The target was a 3H domain-containing protein from Eubacteriales, and the sequence used may represent just one of its domains.

Target sequence: MIATPRGYILAQKKTGLVRRIPCRHKAQEMKEEMEILVDNGCTILDVIVEHPVYGQLVGQLNASTRYDISEFLKKVEKSEAAPLCGLTGGVHLHTVVCPDETAYKRVTDELRARGFLYE

Starting minibinder, 81 residues: SEEEYERDIAEMARMLLDIINKFKAGASVKELKKMLRKFPKKARKVIEKMKQEPAPNYIQFEFINLAQLAEALMKLVKARQ

Predicted structure:
């Protein structure tokens, strides 16, 4: 990412539809959720959580493929925090870049069918 | 560095694991709250560090999970009162 006085304009040159998708699911369902997004051609830019103590917490992800998801999860599973990862779940947002409205609709329909969409 | 962040995450995780174990063992609410109050001090230091030197993506994710777990534990401890 290039930080300039016109930084947001450069980010908008990324082709695609930027959407924020509210999700809720069990921690162990996170891989399935992310795979739905990338399998439909969307890139997952981040995860956003509103925390009552720290405010908005943003974790960058930038995952476009199952390989990206797998490599990310491998690092998570190797950490000392790994035993604790299955104890949390809740509402979070993903900022995604979808190729078009059709891909976005497919993603939201599929997330809804799986019970991952927070409505 | 990534290694420093991994040590930070490990320390935060161990703090929460210790609290979980004491909660299961029937520790008093007073003791559990005392232990939990140490977590935000460490978490804020890590937040400030990440503002100056971005952490790897998986560290950012693990931090968020630990922060959420700490909040969930505080609620659980308060419900025991």
């Amino acid at each position: 990412m290039i930080a300039t006085p016109r930084g947001y304009i450069l980010a908008q040159k990324k082709t695609g539809l930027v959407r924020r998708i509210p999700c809720r699911h069990k921690a162990q369902e996170m891989k399935e959720e992310m795979e739905i997004l990338v399998d439909n051609g969307c890139t997952i830019l981040d995860v956003i959580v509103e925390h009552p103590v720290y405010g908005q917490l943003v974790g960058q992800l930038n995952a476009s493929t199952r390989y990206d998801i797998s490599e990310f999860l491998k690092k998570v599973e190797k950490s000392e925090a790994a035993p604790l990862c299955g104890l949390t779940g809740g509402v979070h947002l993903h900022t995604v870049v979808c190729p078009d409205e059709t891909a976005y609709k497919r993603v939201t329909d599929e997330l809804r069918a799986r019970g991952f969409l927070y409505e | 560095s990534e290694e420093e962040y991994e040590r930070d995450i490990a320390e935060m995780a161990r703090m929460l694991l210790d609290i979980i174990n004491k909660f299961k063992a029937g520790a008093s609410v007073k003791e559990l709250k005392k232990m939990l109050r140490k977590f935000p001090k460490k978490a804020r230091k890590v937040i400030e560090k990440m503002k100056q030197e971005p952490a790897p993506n998986y560290i950012q994710f693990e931090f968020i999970n630990l922060a959420q777990l700490a909040e969930a534990l505080m609620k659980l401890v308060k419900a025991r009162q």

The site spanned target strands bearing Val49, Leu57 and Val58, helices bearing Met30, Phe72 and Leu84, and loops bearing Tyr54, Glu80 and Thr88. The starting binder met it mainly through helix 3, with helices 1 and 2 at the edges. All structures and binding effects described here were computed, not measured in a laboratory.

In step 1, Phe39→Leu + Gln60→Arg + Glu71→Phe weakened predicted binding. Binder Gln60, on helix 3, had rested against target Gly59 and hydrogen-bonded to the backbone of the target's own Gln60, whereas arginine only grazed that strand. The other mutated positions kept their contacts, so the lost bond was a plausible cause. The starting design remained the current lead.

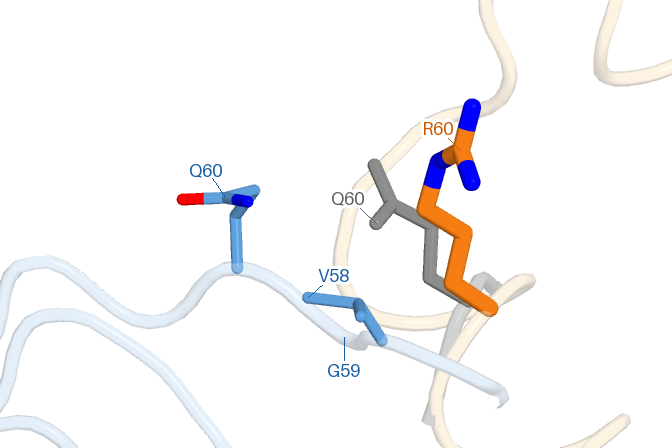
Gln60→Arg beside target Val58, Gly59 and Gln60, with the old side chain gray, the new one orange and target residues blue. Each close-up shows one of several predicted models, with close polar atoms joined by dashes; a bond that most other predictions lack is treated as absent in the text.

Step 2 entered Leu16→Arg + Pro40→Ala; relative to the current lead, predicted binding deteriorated sharply. Binder Leu16 (helix 1) and Pro40 (helix 2) had only brushed target Leu84 and Tyr54, respectively. The variant could not be placed reliably, and those faint contacts did not explain the loss.

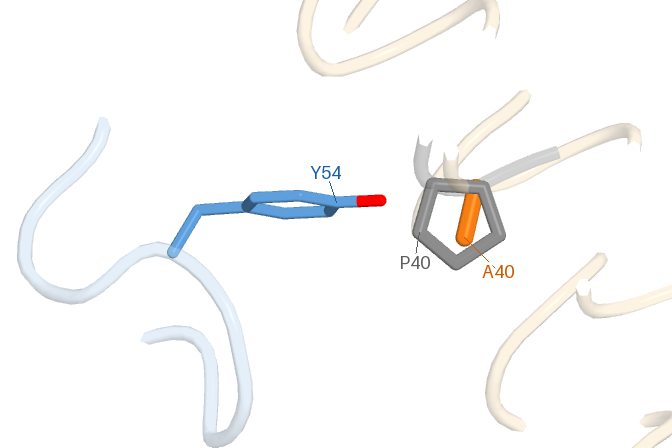
Pro40→Ala near target Tyr54, overlaid on the earlier design's pose.

In step 3, computed affinity following Leu16→Met + Arg44→Leu turned out essentially unchanged. Methionine still skimmed target Leu84, and leucine on helix 2 lay against target Tyr54 as arginine had, suggesting that this contact needed no charge. Neither mutation was kept.

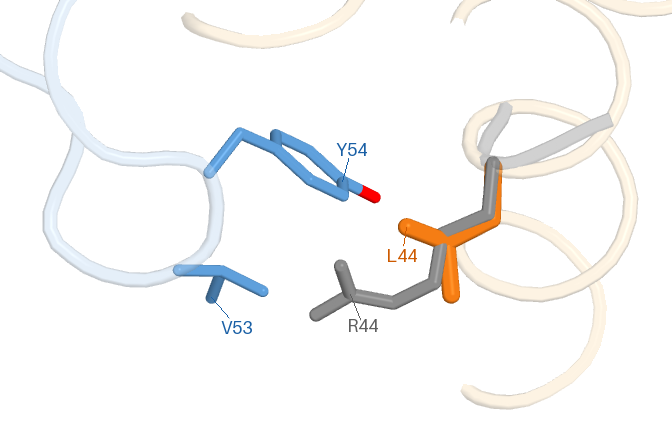
Arg44→Leu beside target Val53 and Tyr54.

For Ala10→Ser + Ala70→Glu in step 4, the predicted binding verdict was favorable. On helix 1, serine preserved the packing against target Glu80 and added a hydrogen bond to it. On helix 3, where alanine had made no lasting contact, glutamate reached target Tyr54, packing against it and forming a hydrogen bond. Either new polar partner could have helped, although binder Gln68 lost contact with target Val49. This variant became the current lead.

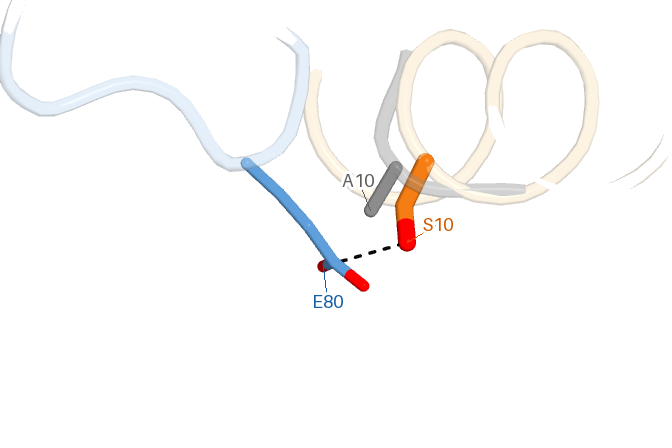
Ala10→Ser beside target Glu80.

In step 5, Leu17→Glu + Asn57→Pro + Asn65→Ser improved modelled binding. Binder Glu17, on helix 1, settled against target Leu84, while Pro57 on helix 3 largely let go of target Gln60. Binder Ser65 stayed on target Cys85 and hydrogen-bonded to the backbone of Gly86, perhaps because a short hydroxyl side chain fitted there. Nearby packing shifted toward target Cys85 and Leu87 and away from Ser79 and Ala81. All three mutations were carried forward, their separate effects unresolved.

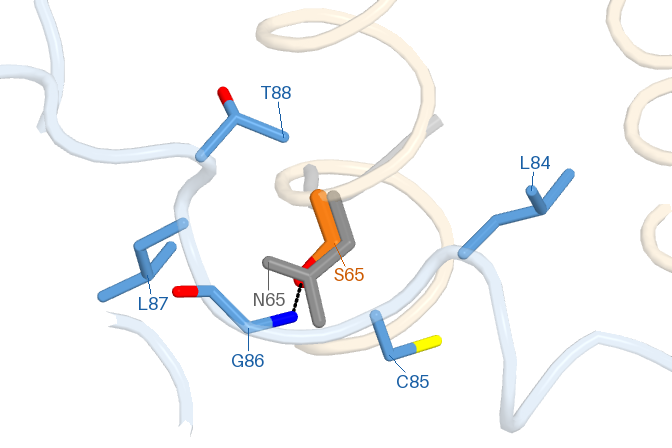
Asn65→Ser beside the target stretch from Leu84 to Thr88.

Step 6 entered Pro57→Thr + Ala67→His; against the current lead, predicted binding fell steeply. No dependable pose emerged. Binder Ala67 had sat against target Tyr54 with its backbone hydrogen-bonded to target His51, so a bulky ring may not have fitted so close an approach.

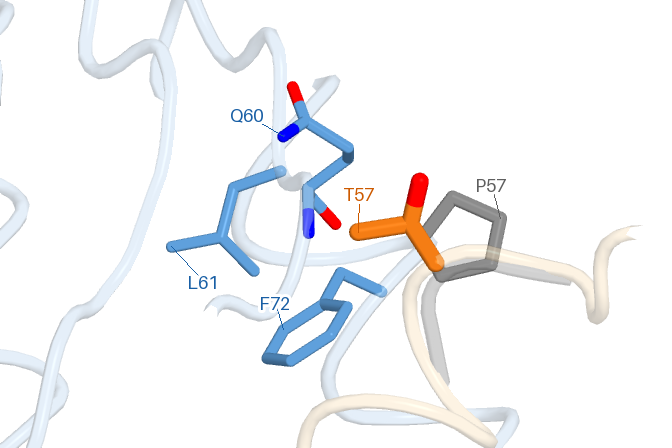
Pro57→Thr near target Gln60, Leu61 and Phe72, overlaid on the earlier design's pose.

In step 7, predicted affinity following Tyr5→Phe + Glu62→Leu + Gln68→Arg turned out higher. Binder Gln68, on helix 3, had touched target Val49 and Leu87. Arginine lay along target Val49, Thr88 and Gly90 and hydrogen-bonded to the backbone of Gly90 and Val91, a natural role for a long side chain tipped with donors. Binder Leu62 replaced a hydrogen bond to target Ser79 with packing, and position 5 stayed off the interface. Binder Ser65 lost its bond to target Gly86, while binder Pro40 and Leu66 gained packing on target Val53 and Ala81, respectively. The arginine offered an attractive explanation but was not tested alone. All three mutations joined the current lead.

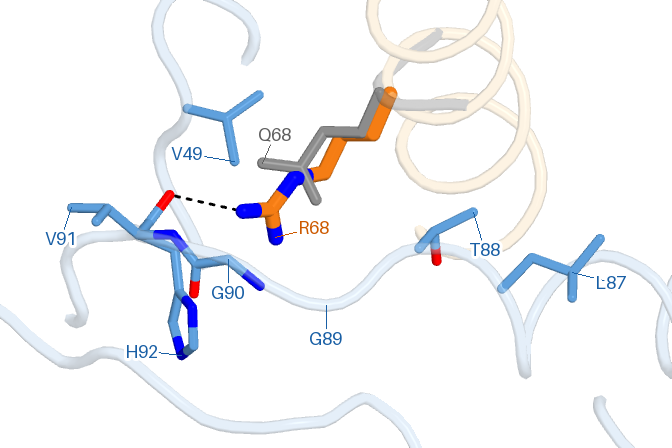
Gln68→Arg among target Val49, Thr88, Gly90 and Val91.

For Phe61→Leu + Arg68→Met + Glu70→Pro in step 8, the computed binding verdict was strongly unfavorable. Leucine fell short of target Val76, methionine could not reproduce arginine's backbone bonds, and proline gave up the hydrogen bonds that glutamate by then made to target His51 and Tyr54. Proline may also have distorted helix 3, which carried all three mutations.

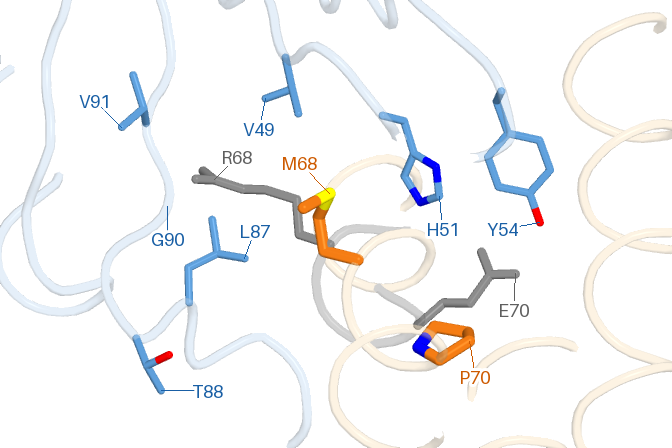
Arg68→Met + Glu70→Pro near target Val49, His51, Tyr54, Gly90 and Val91.

In step 9, Pro40→Leu + Phe61→Met + Leu69→Ile weakened predicted binding. Binder Met61 kept target Met30 and Phe72 but exchanged Val76 for Val47 and Leu61. Binder Ile69 lost target Leu87, and binder Arg68 lost its bond to target Gly90. A new backbone hydrogen bond from binder Leu40 to target Tyr54 evidently did not compensate. Shape seemed to matter even among hydrophobic side chains.

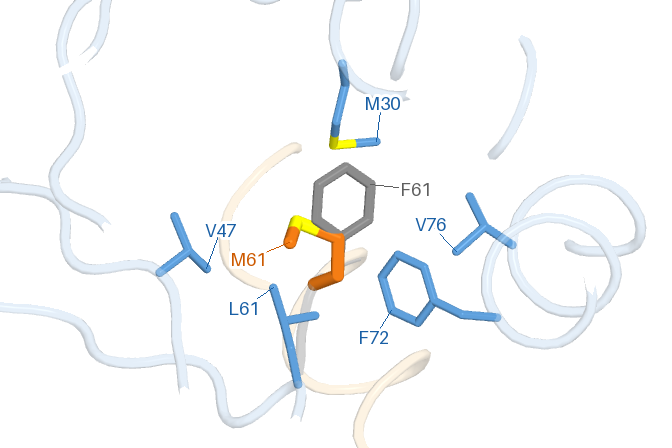
Phe61→Met among target Met30, Val47, Leu61, Phe72 and Val76.

Step 10 entered Glu2→Leu + Arg14→Lys; relative to the current lead, modelled binding stayed about the same. Helix 1 lost a glancing contact with target Lys75 and the salt bridge from binder Arg14 to target Glu80. That bridge therefore appeared dispensable, as charge pairs exposed to water often are. The mutations were not retained.

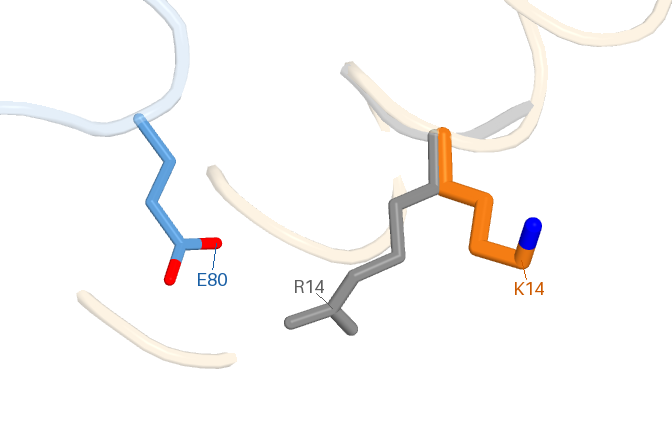
Arg14→Lys near target Glu80.

In step 11, computed affinity following Glu2→Phe + Phe61→Leu turned out lower. Binder Leu61 again touched target Met30 and Phe72 without reaching Val76, and binder Pro40 slipped off target Val53. Since losing the faint contact at position 2 had been tolerated in step 10, poorer filling of the hydrophobic patch around binder position 61 was the likelier cause.

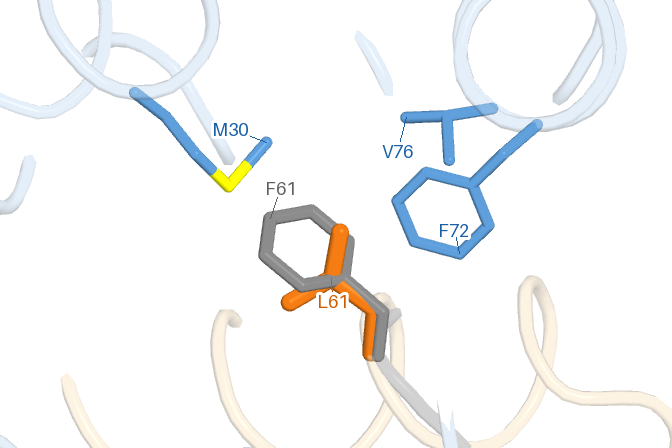
Phe61→Leu beside target Met30, Phe72 and Val76.

For Arg68→Glu + Glu70→Val in step 12, the predicted binding verdict was heavily unfavorable. Binder Glu68 retained only target Val49, consistent with a carboxylate's inability to donate hydrogen bonds to backbone carbonyls. Valine made no stable contact, forfeiting the bonds to target His51 and Tyr54. Binder Pro40 and Leu69 also lost packing. As in step 8, a large loss accompanied the joint removal of these polar contacts.

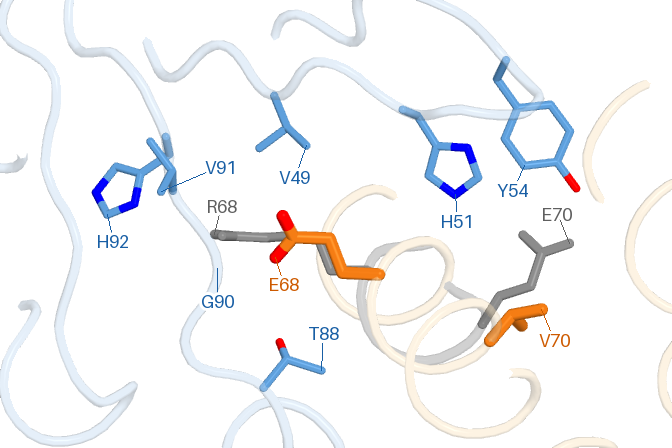
Arg68→Glu + Glu70→Val near target Val49, His51, Tyr54, Gly90 and Val91.

In step 13, Arg44→Lys + Tyr58→Arg + Leu69→Tyr weakened modelled binding. Binder Tyr58, on helix 3, had leaned on target Phe72 and Lys75, but arginine kept only Lys75, a like charge. Binder Lys44 and Tyr69 preserved their predecessors' partners. Elsewhere, the bond to target Gly90 and packing on target Val53 disappeared, possibly because the larger ring at position 69 nudged the binder.

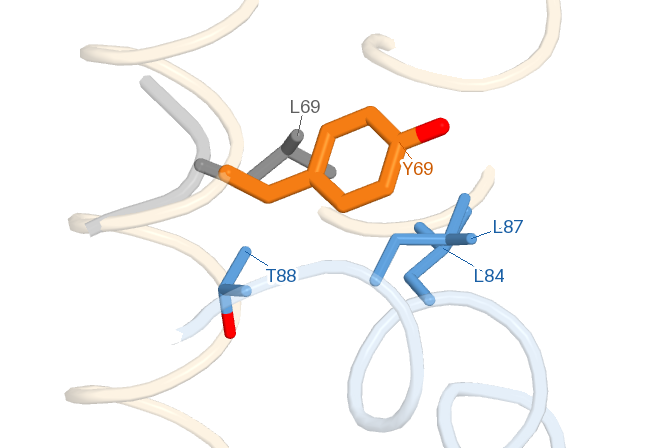
Leu69→Tyr beside target Leu84, Leu87 and Thr88.

Step 14 entered Pro40→Ile + Ile64→Tyr + Arg68→Met; compared with the current lead, predicted binding deteriorated greatly. Binder Ile64, on helix 3, had covered target Val49, Leu57 and Val58. Tyrosine left Val49 and hydrogen-bonded to the target backbone at Val58 and Gly59. Methionine again lacked arginine's bonds, and binder Ile40 lost target Tyr54. The new hydrogen bonds apparently could not repay these losses.

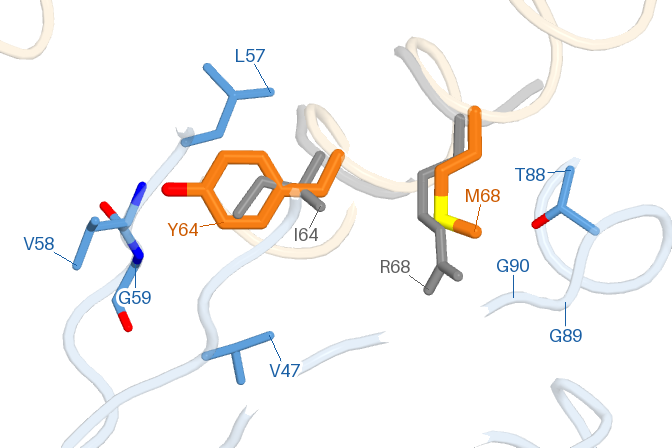
Arg68→Met + Ile64→Tyr near target Leu57, Val58, Gly59, Thr88 and Gly89.

In step 15, expected affinity following Ala43→Met + Leu66→Tyr turned out lower. Methionine on helix 2 stayed against target Tyr54, while tyrosine on helix 3 kept target Ala81 and Leu84 and bonded to the Ala81 backbone. However, binder Ser10 and Arg14 lost their polar links to target Glu80, and binder Leu62 moved from target Ser79 to Cys85. The added bulk may have displaced this edge of the interface.

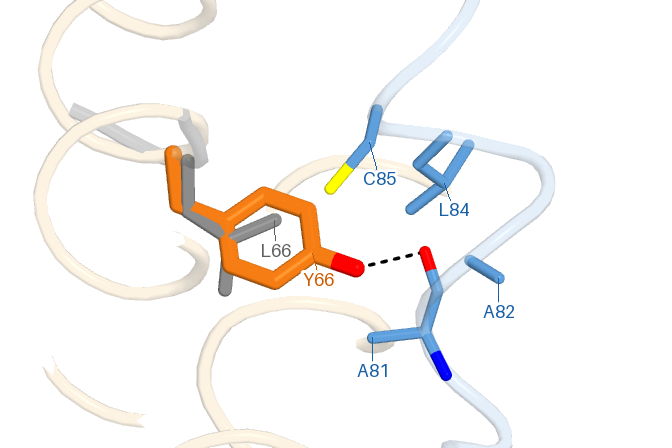
Leu66→Tyr beside target Ala81, Ala82, Leu84 and Cys85.

For Tyr58→Leu + Leu69→Trp + Glu70→Lys in step 16, the modelled binding verdict was strongly unfavorable. The variant's placement was too uncertain to read new contacts. Removing a ring from beside target Phe72, crowding target Leu84 and Leu87, or reversing the charge facing target His51 and Tyr54 could each have contributed.

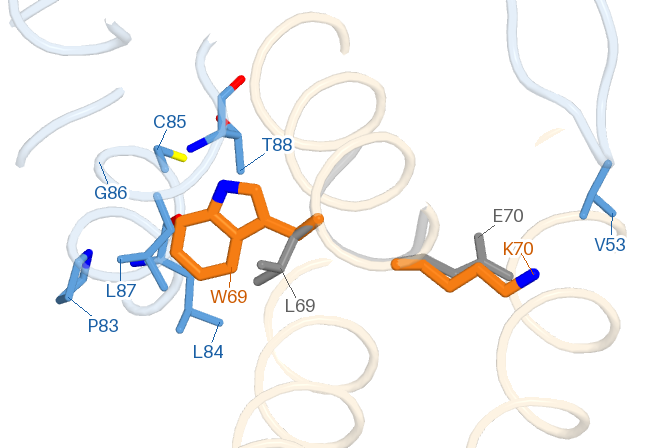
Leu69→Trp + Glu70→Lys near target Val53, Leu84, Leu87 and Thr88, overlaid on the earlier design's pose.

In step 17, Tyr58→Phe + Leu62→Ala + Leu66→Ser weakened predicted binding. Phenylalanine kept target Lys75 but lost Phe72, so an aromatic ring did not guarantee that contact. Alanine no longer reached target Ser79, and serine gave up target Ala81 and Leu84. Trimming these side chains probably left helix 3 too loosely packed against the target.

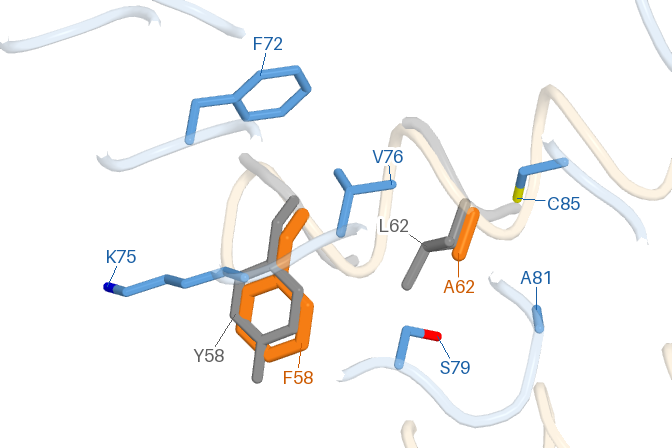
Tyr58→Phe + Leu62→Ala near target Phe72, Lys75, Ser79, Ala81 and Cys85.

The best design overall was the lead from step 7, with a confidently modelled interface and far better predicted binding than the start. It carried Tyr5→Phe + Ala10→Ser + Leu17→Glu + Asn57→Pro + Glu62→Leu + Asn65→Ser + Gln68→Arg + Ala70→Glu.

Final sequence: SEEEFERDISEMARMLEDIINKFKAGASVKELKKMLRKFPKKARKVIEKMKQEPAPPYIQFLFISLARLEEALMKLVKARQ

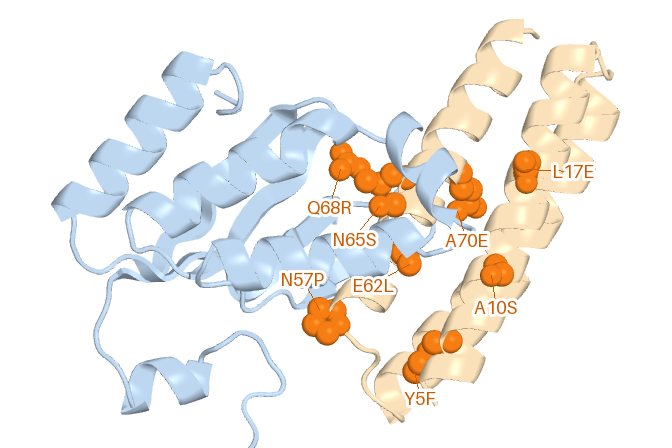
The final complex, with the target pale blue, the binder pale orange and side chains that differ from the start as orange spheres.

Because mutations always came in groups, preferences at single positions remained inferences. The predictions favored an interface carried by helix 3, with closely fitted hydrophobic side chains: binder Phe61 against target Met30, Phe72 and Val76; binder Ile64 across the target strands; and binder Leu66 and Leu69 around target Leu84, supported by binder Tyr58 and Leu62. Alongside these, they favored binder Gln60 and Arg68 bonding to the target backbone, binder Glu70 engaging target His51 and Tyr54, and a small residue at binder position 67. Binder positions 14 and 44 appeared more forgiving. The predictions disfavored removing the hydrogen-bonding groups at binder positions 60, 68 and 70, reversing the charge at 68 or 70, shrinking the packing residues, or forcing large rings into positions 64, 66, 67 and 69, even when a new hydrogen bond came with them.